Minibinder design against a Rhodospirillales NUDIX domain protein

The target is a NUDIX domain-containing protein from Rhodospirillales, and the sequence used may cover just one domain of it.

Target sequence: MSIGDGHPHLDLTRILRPGDGVGALLLLEDGRYLLQRRDCITGIFFPDHWGCFGGAIDPGETAEQALVRELAEETGLDADLLPVRYFSRFDFDLSFAGCGRIFRTFFEVQVSGDALSHARLGEGREMRAFSAAEVLSLSPVTPYDGFGLWMHINQGRLRPAV

The site includes a strand with target residues S88 to L94, the adjoining loop with F96 and A97, a helical stretch from P143 to R157, and the tail from L158 to V162. H7 and H9, near the target's N-terminus, also contribute. The binder has 65 residues and six strands.

Starting binder: MVVAKNKFDLVTIELLDDGEVRMYMDDPNYRIEREVEIEEDYTIITYRIYEKDGKEPVGKIVYER

Computed backbone of the complex, before any changes:
């Protein structure tokens, strides 16, 4: 069974295209989430919203390669040097209502204090750390990252997957 | 009992005290039906969105655990 590039079975039978992407759940040593505030400009999805670092998967990239590239570009973090763990994939299709369709692979990335001290914002208006409680009340947040964050924050309370 | 709740775009998401996630829309013209596919190493949860009287889904939220 081949869903995507060897990851679990969520619908990856389609050819990658604009909108297929990765999201980074950047976890600081104290448990806070490092998020970005998207630029307030035309031509991007959800301008001026909070969200995870990440972005589209380029042709020929794996999701893991896209994660490394996007984090380097957006923060200067080198995900090859940090603990990375697959979290989930989702397909968020509200296109019938005029919202977009987003297919995203989420990874946990553990950001040491040393790595954080060297991080810089390469894209977006602002980078800020939020506790889980702060994330849950944060507004506006992109719908897809908001769902991923909500699931991650509540994962210990969810029914076991296996 | 709902132990956590949030709203993402058009969809409200609730976590119940038994660990189940419930999704719904406030718009009465739509309904959401939940499916769970449990396999040996993974679980796929699908929420299909229908128009109130529709037989075919118009949207979906699918995630893997």
């Amino acid at each position: 069974m081949s869903i995507g590039d060897g990851h679990p079975h969520l619908d990856l039978t389609r050819i990658l295209r604009p909108g297929d992407g990765v999201g980074a759940l950047l976890l600081l040593e104290d448990g806070r989430y490092l998020l970005q505030r998207r630029d307030c400009i035309t031509g991007i999805f959800f301008p001026d919203h909070w969200g995870c670092f990440g972005g589209a998967i380029d042709p020929g990239e794996t999701a893991e390669q896209a994660l490394v590239r996007e984090l380097a570009e957006e923060t200067g973090l080198d995900a090859d040097l940090l603990p990375v763990r697959y979290f989930s994939r989702f397909d968020f299709d509200l296109s019938f209502a005029g919202c977009g369709r987003i297919f995203r692979t989420f990874f946990e990335v553990q950001v040491s204090g040393d790595a954080l001290s060297h991080a810089r914002l390469g894209e977006g208006r602002e980078m800020r750390a939020f506790s889980a409680a702060e994330v849950l009340s944060l507004s506006p947040v992109t719908p897809y990252d908001g769902f991923g964050l909500w699931m991650h924050i509540n994962q210990g309370r969810l029914r076991p997957a296996v | 009992m709902v132990v956590a709740k949030n709203k993402f775009d058009l969809v409200t998401i609730e976590l119940l005290d038994d660990g189940e996630v419930r999704m719904y829309m406030d718009d009465p013209n739509y309904r959401i039906e939940r499916e769970v596919e449990i396999e040996e190493d993974y679980t796929i949860i699908t929420y299909r969105i229908y128009e109130k009287d529709g037989k075919e889904p118009v949207g979906k939220i699918v995630y893997e655990r």

All structures here are models, and every gain, loss or lack of change in affinity is a computed estimate, not a measurement. Each mutant is made from the best design so far and compared with it. Mutations always refer to the binder.

1. G19A lowers predicted affinity. The binder's G19, in strand 3, makes a backbone hydrogen bond with target R159. The alanine mutant has no reliably modelled binding mode, so its contacts are unknown. Glycine may be needed here for its small size or its backbone flexibility. The mutation is dropped.

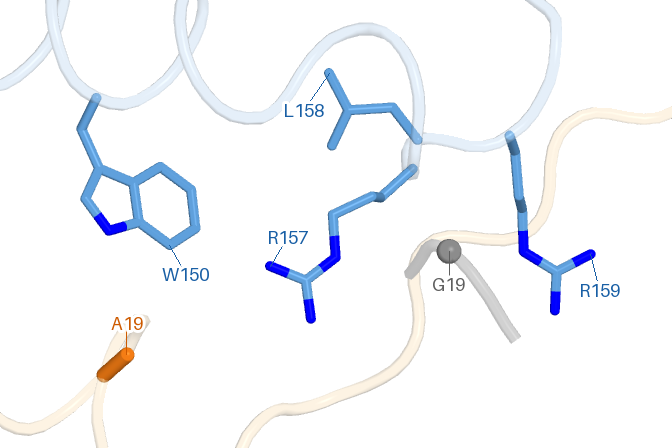
G19A laid onto the earlier design's pose near target W150, R157, L158 and R159, with the old side chain in gray, the new one in orange and target residues in blue. Only one of the repeated predictions is pictured each time, with dashes for its possible hydrogen bonds; some don't hold up in repeat predictions, and the text doesn't count them.

2. K5Y+D18N+T43S leaves predicted affinity about the same. Tyrosine at position 5 only grazes target W150, as lysine did. The binder's N18 gives up the salt bridge to target R159, and S43 loses the packing on target A161. The binder also shifts, bringing its F8 and I61 onto target L94 while F8 leaves target G146 and F147. The lost contacts may be minor, or the new packing may offset them. The starting design is retained.

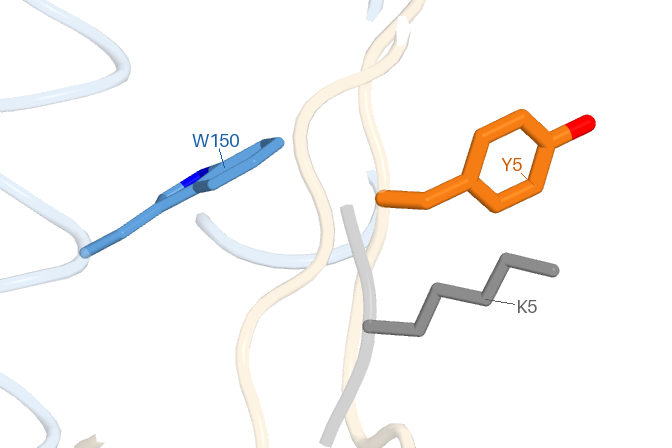
K5Y beside target W150.

3. With D9L, predicted affinity is much higher. The aspartate, in the loop after the binder's first strand, packed only on target P143. Leucine keeps that contact and also reaches target L94, A97 and C99. These residues form a nonpolar patch, which probably suits a hydrocarbon side chain far better than a carboxylate that must shed water to sit there. Elsewhere, binder N6 gains a hydrogen bond to target W150, and binder I61 packs on target F147. This mutant becomes the best design so far.

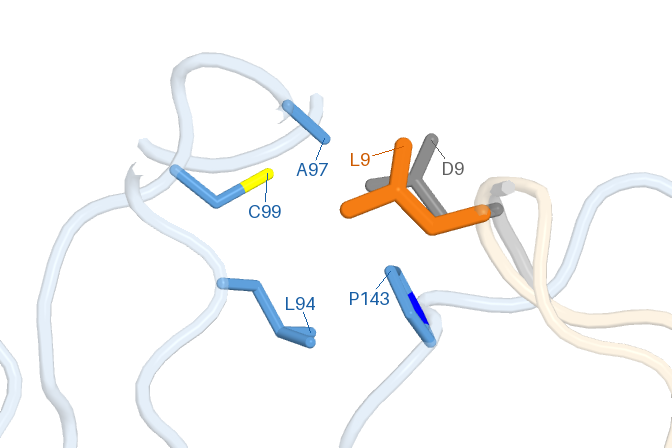
D9L with target L94, A97, C99 and P143.

4. V3W+L15W+D18W has much lower predicted affinity. In strand 1, the binder's W3 packs on target N154 and R157. In strand 2, W15 reaches target M151 and L158 but leaves R157, and W18 loses the salt bridge to target R159. The binder's N6 hydrogen bond to target W150 and its K60 salt bridge to target D91 also disappear. The bulky rings may add local contact at the expense of the overall fit, though no single one can be blamed. None is kept.

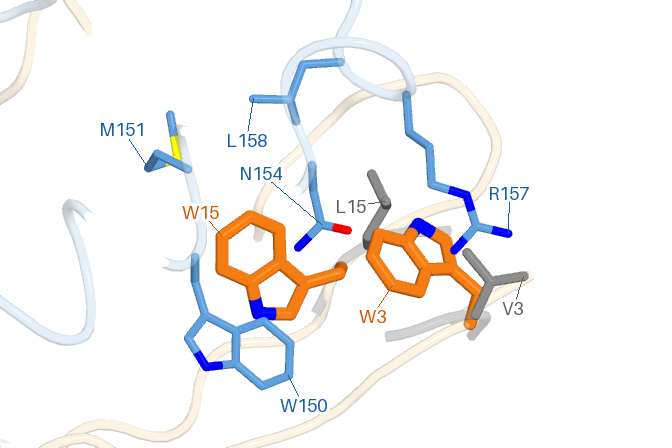
L15W and V3W with target W150, M151, N154, R157 and L158.

5. Predicted affinity is much lower for E14G+G19Q+I38M. Binder positions 14 and 38 have little contact with the target before or after. Q19 loses the backbone hydrogen bond to target R159 and only brushes the tail. The binder shifts, and its N6 loses its hold on target L136 and W150. As with G19A, a side chain at position 19 may be hard to accommodate, although glycine at 14 could also weaken strand 2. The D9L design stays.

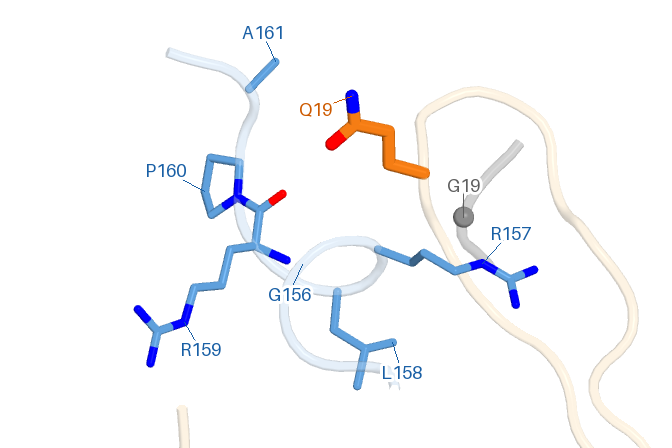
G19Q beside target G156 to A161.

6. N6F+K60L+V62S raises predicted affinity. In strand 1, the binder's F6 trades the asparagine's hydrogen bonds to target L136 and W150 for packing across target G146, F147 and W150, an aromatic surface well suited to a phenyl ring. Binder A4 and K5 also gain contacts with W150. In strand 6, L60 gives up a salt bridge to target D91 but removes a positive charge near target R101, and it packs on target D91 and D93. S62 loses the valine's contact with target L10. Both positions keep their backbone hydrogen bonds to the target strand. The credit cannot be divided, and all three mutations join D9L in the best design so far.

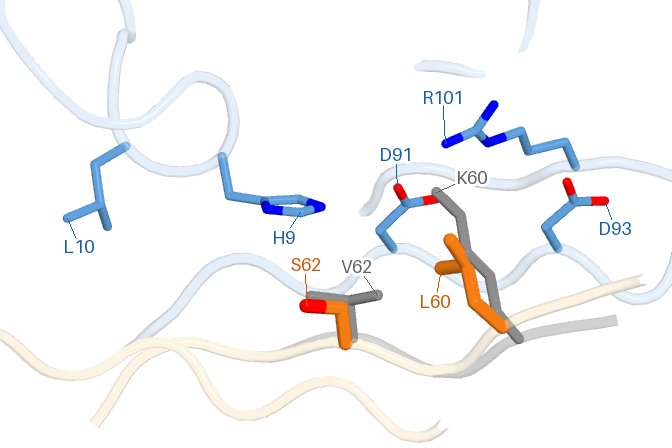
K60L and V62S with target H9, L10, D91, D93 and R101.

7. I13A gives lower predicted affinity. The isoleucine, in the binder's strand 2, packs on both F147 and W150 of the target helix, whereas alanine reaches only W150. Shortening the side chain probably leaves a gap against these rings, which a new contact between binder V21 and target W150 does not make up for. Isoleucine stays.

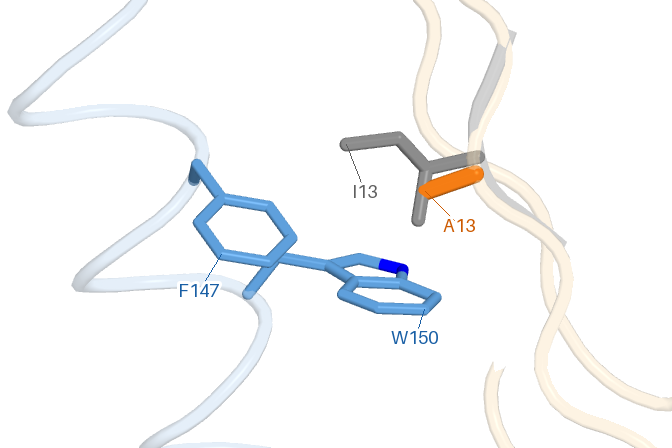
I13A with target F147 and W150.

8. For K5R+T12V+I38E, predicted affinity is much lower. The binder's R5 loses the backbone hydrogen bond to target W150, position 12 has no lasting target contact either way, and E38 gains packing on target V162. Binder E64 gains a salt bridge to target R89, while F8, L9 and E20 lose packing on target Y144, P143 and R159, respectively. The contacts do not clearly explain so large a drop. The mutations are discarded.

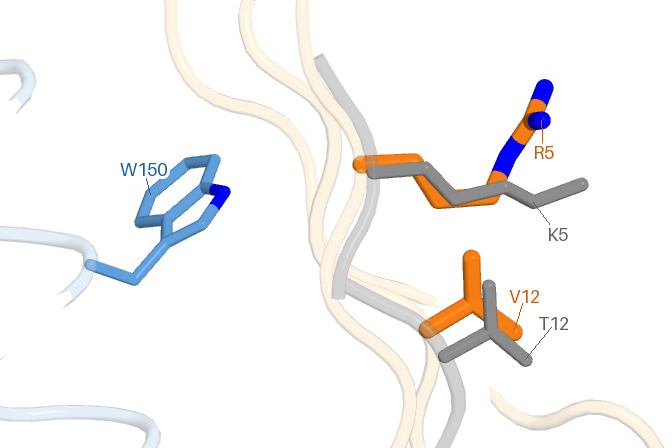
K5R and T12V, with target W150.

9. A4S makes no appreciable difference to predicted affinity. Serine keeps the alanine's packing on target W150 and adds a hydrogen bond to it. However, the backbone hydrogen bonds from binder V3 to target R157 and from binder K5 to W150 are lost, so the changes along strand 1 may cancel. Alanine is retained.

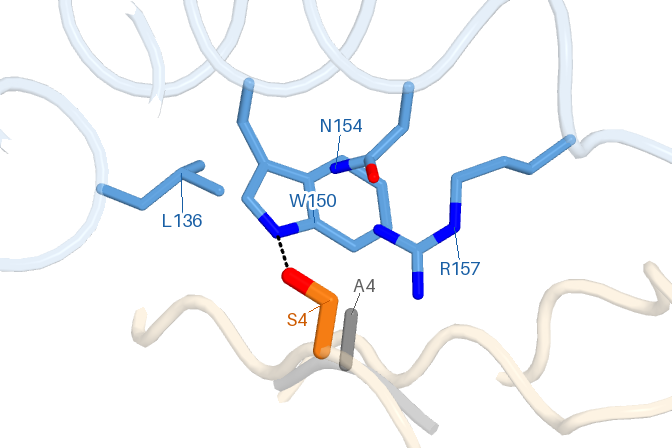
A4S with target L136, W150, N154 and R157.

10. F6E+E20R+I44V lowers predicted affinity sharply. The binder's E6 still touches target W150 but no longer covers G146 and F147, and it puts a charge on a nonpolar surface. In strand 3, R20 replaces a salt bridge to target R159 with a like charge nearby. In strand 5, V44 loses the packing on target H7 and H9. Any of these could contribute, and none is carried forward.

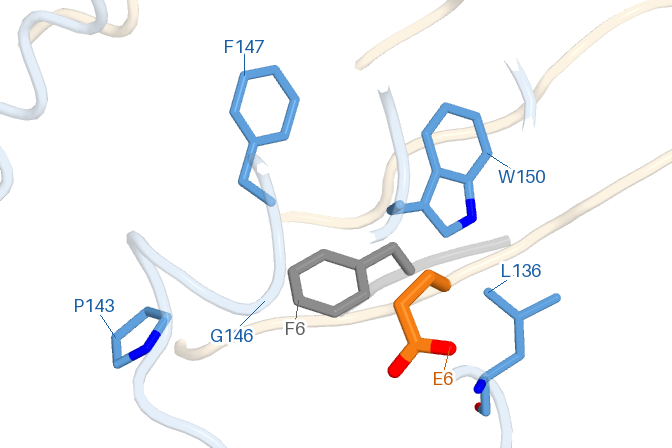
F6E with target L136, P143, G146, F147 and W150.

11. With E39Y, predicted affinity is essentially unchanged. Neither side chain at this binder loop position makes a persistent contact with the target, which probably explains the tolerance. Binder E20 loses its packing on target R159 without evident cost. Glutamate stays.

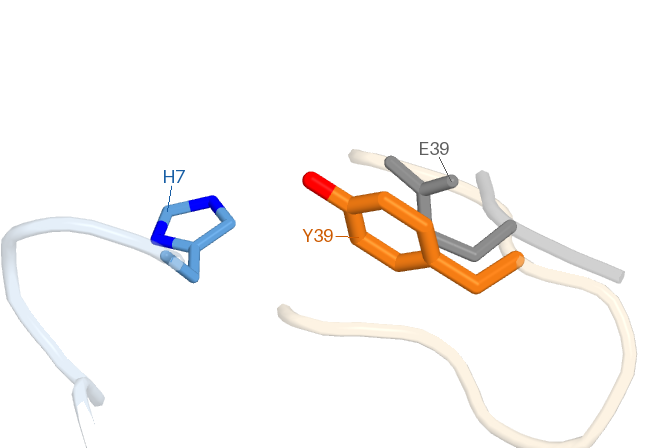
E39Y, with target H7.

12. L15P+E20R+L60Y has much lower predicted affinity. The binder's Y60 gains hydrogen bonds to target D91 and R101 and packs more widely on the target strand. P15 loses target N154, however, and proline lacks the backbone NH that strand pairing uses. R20 again forfeits the salt bridge to target R159, and binder V3 and K5 lose their backbone hydrogen bonds to the target helix. Any benefit from the tyrosine is hidden in this combination, and the set is dropped.

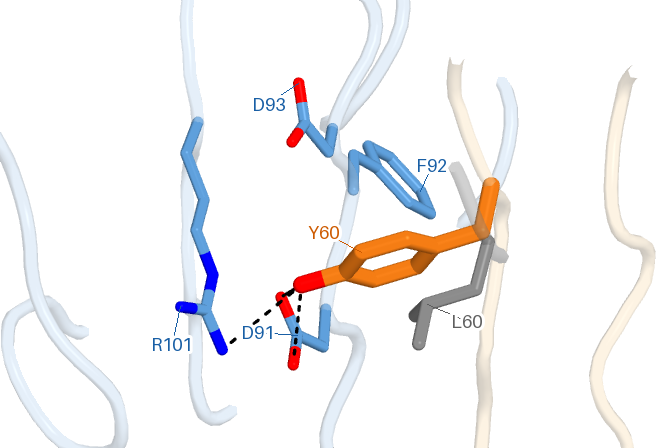
L60Y with target D91, F92, D93 and R101.

13. Predicted affinity is far lower with L15M+E20R+M25Q. The binder's M15 keeps the leucine's contacts and adds target L158, while the polar Q25 in strand 3 largely loses the methionine's packing on target F96. R20 makes no lasting contact, and binder D18 also loses its salt bridge, so target R159 is left without either acidic partner. E20R recurs from mutants 10 and 12, making charge reversal a plausible shared cause, though each of these mutants has other changes. The best design so far stands.

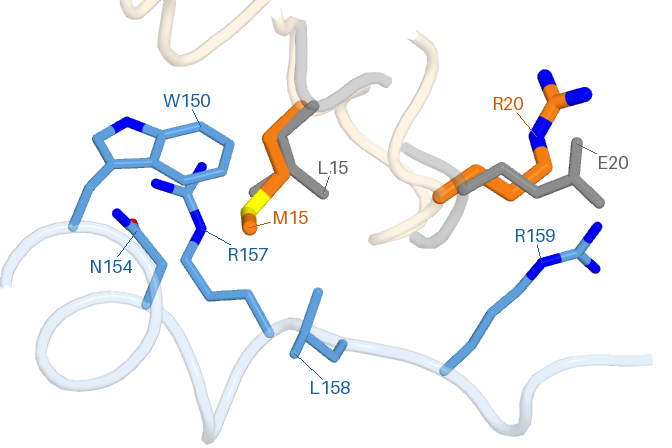
L15M and E20R with target W150, N154, R157, L158 and R159.

14. T43D reduces predicted affinity. The threonine, in the binder's strand 5, packs on target A161 and hydrogen-bonds to its backbone, and aspartate does neither. Binder R65 also leaves target L158 and A161, and binder E64 loses packing on target Y86. Serine lost the A161 contact in mutant 2 without a net penalty, so the added charge or the wider loosening may matter more than that contact alone. Threonine stays.

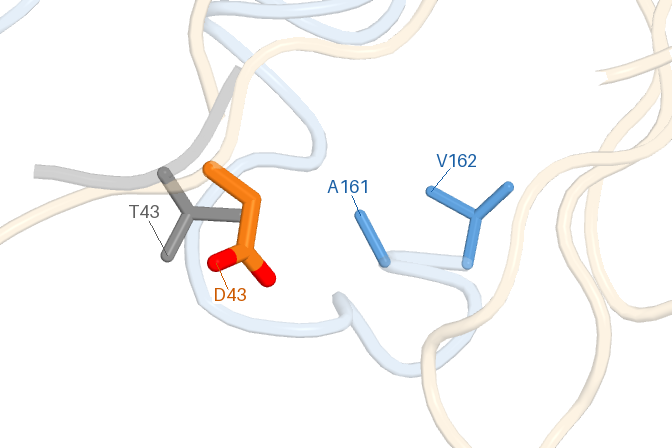
T43D with target A161 and V162.

15. K5N+F6L+I61T gives much lower predicted affinity. The binder's N5 preserves the backbone hydrogen bond to target W150. L6 keeps target F147 and W150 but loses G146, and T61 in strand 6 keeps target F92 but loses L94. Thinner nonpolar packing on both helix and strand is a likely cause, although the effects are not separated. None of the mutations is kept.

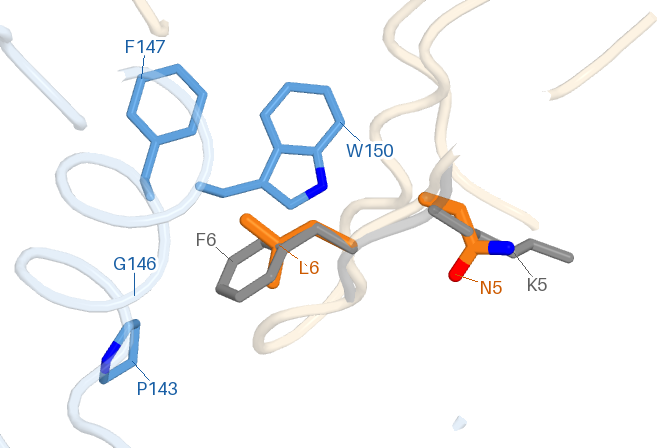
F6L and K5N with target P143, G146, F147 and W150.

16. Y42I leaves predicted affinity at about the same level. The tyrosine, in a binder loop, packs on target H7, while isoleucine has no persistent target contact. Binder E64 also loses packing on target Y86. These peripheral contacts seem to contribute little. Tyrosine is retained.

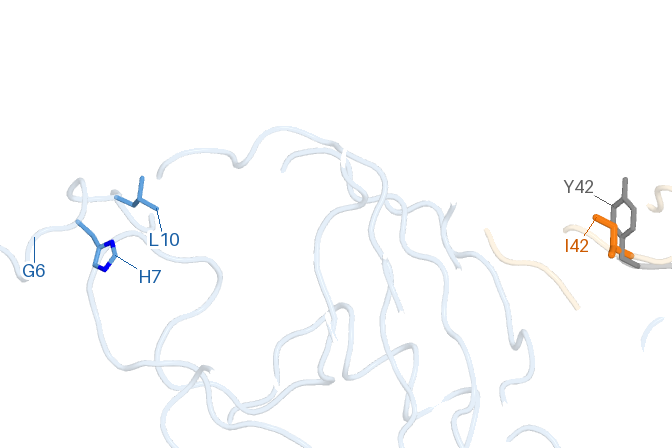
Y42I with target G6, H7 and L10.

17. K5R has little effect on predicted affinity. As in mutant 8, the binder's R5 loses the backbone hydrogen bond to target W150 and only skims that residue. Since this is tolerated alone, the drop in mutant 8 probably involves T12V, I38E or the combination. Lysine stays.

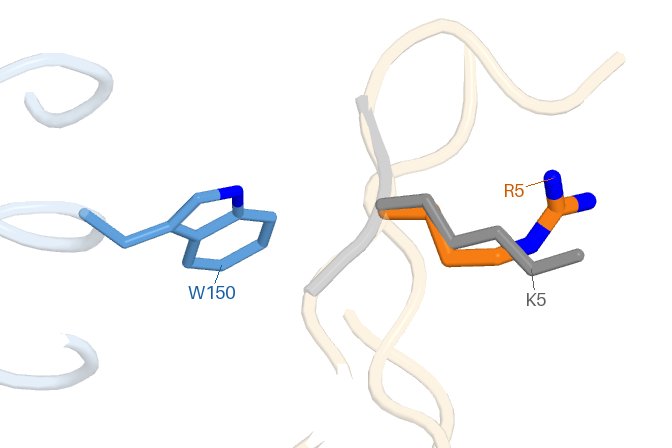
K5R beside target W150.

18. With M23S, predicted affinity is lower. The methionine, in the binder's strand 3, only just reaches target F147, and serine loses even that. Binder F8 comes off target F92 and Y144, and binder L9 off target P143, while new contacts form with target L158 and V162. Methionine may therefore support the neighboring nonpolar packing more than its own slight contact suggests. It is retained.

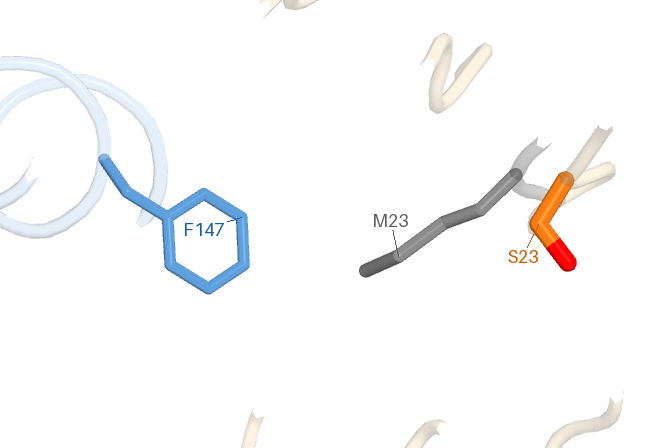
M23S with target F147.

The best design overall is mutant 6, which carries N6F+D9L+K60L+V62S. Its predicted affinity is much higher than that of the starting design, and its interface is modelled with confidence.

Final binder: MVVAKFKFLLVTIELLDDGEVRMYMDDPNYRIEREVEIEEDYTIITYRIYEKDGKEPVGLISYER

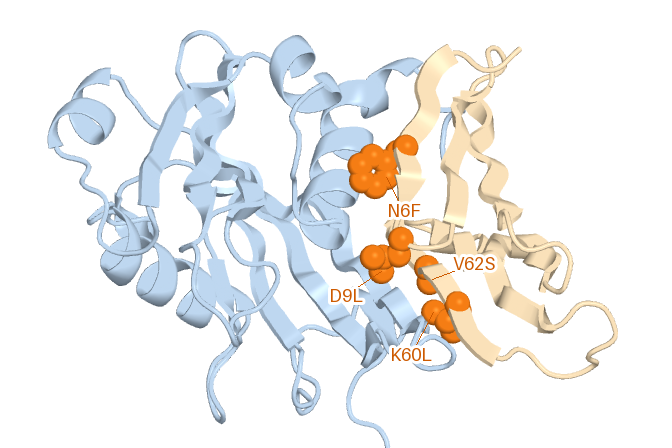
The final complex, with the target in pale blue, the binder in pale orange and the side chains that differ from the start as orange spheres.

The predictions favor a binder that covers the nonpolar surface between the target's helix and strand. The clearest single gain is leucine at binder position 9, against target L94, C99 and P143. Isoleucine at 13, on target F147 and W150, and methionine at 23 are both favored over the small residues tried. Phenylalanine at 6 and isoleucine at 61 also appear suitable, though they were changed only alongside other positions. In the final model, binder F8 adds to this packing, and binder M25, Y30, I49 and V58 surround target F96.

Around this core, binder positions 60 and 62 pair through their backbones with target D93 and D91, and leucine and serine are compatible with that pairing. At the target's tail, the predictions favor glycine at binder position 19, threonine over aspartate at 43 and, less certainly, an acidic residue at 20 facing target R159. Binder positions 4, 5, 39 and 42 tolerate the single mutations tried, without gain. The results argue against charges on the nonpolar patches and against trimming core side chains. They also suggest avoiding a positive charge beside target R159, proline in the binder's strand 2, and several bulky rings added together near the end of the target helix.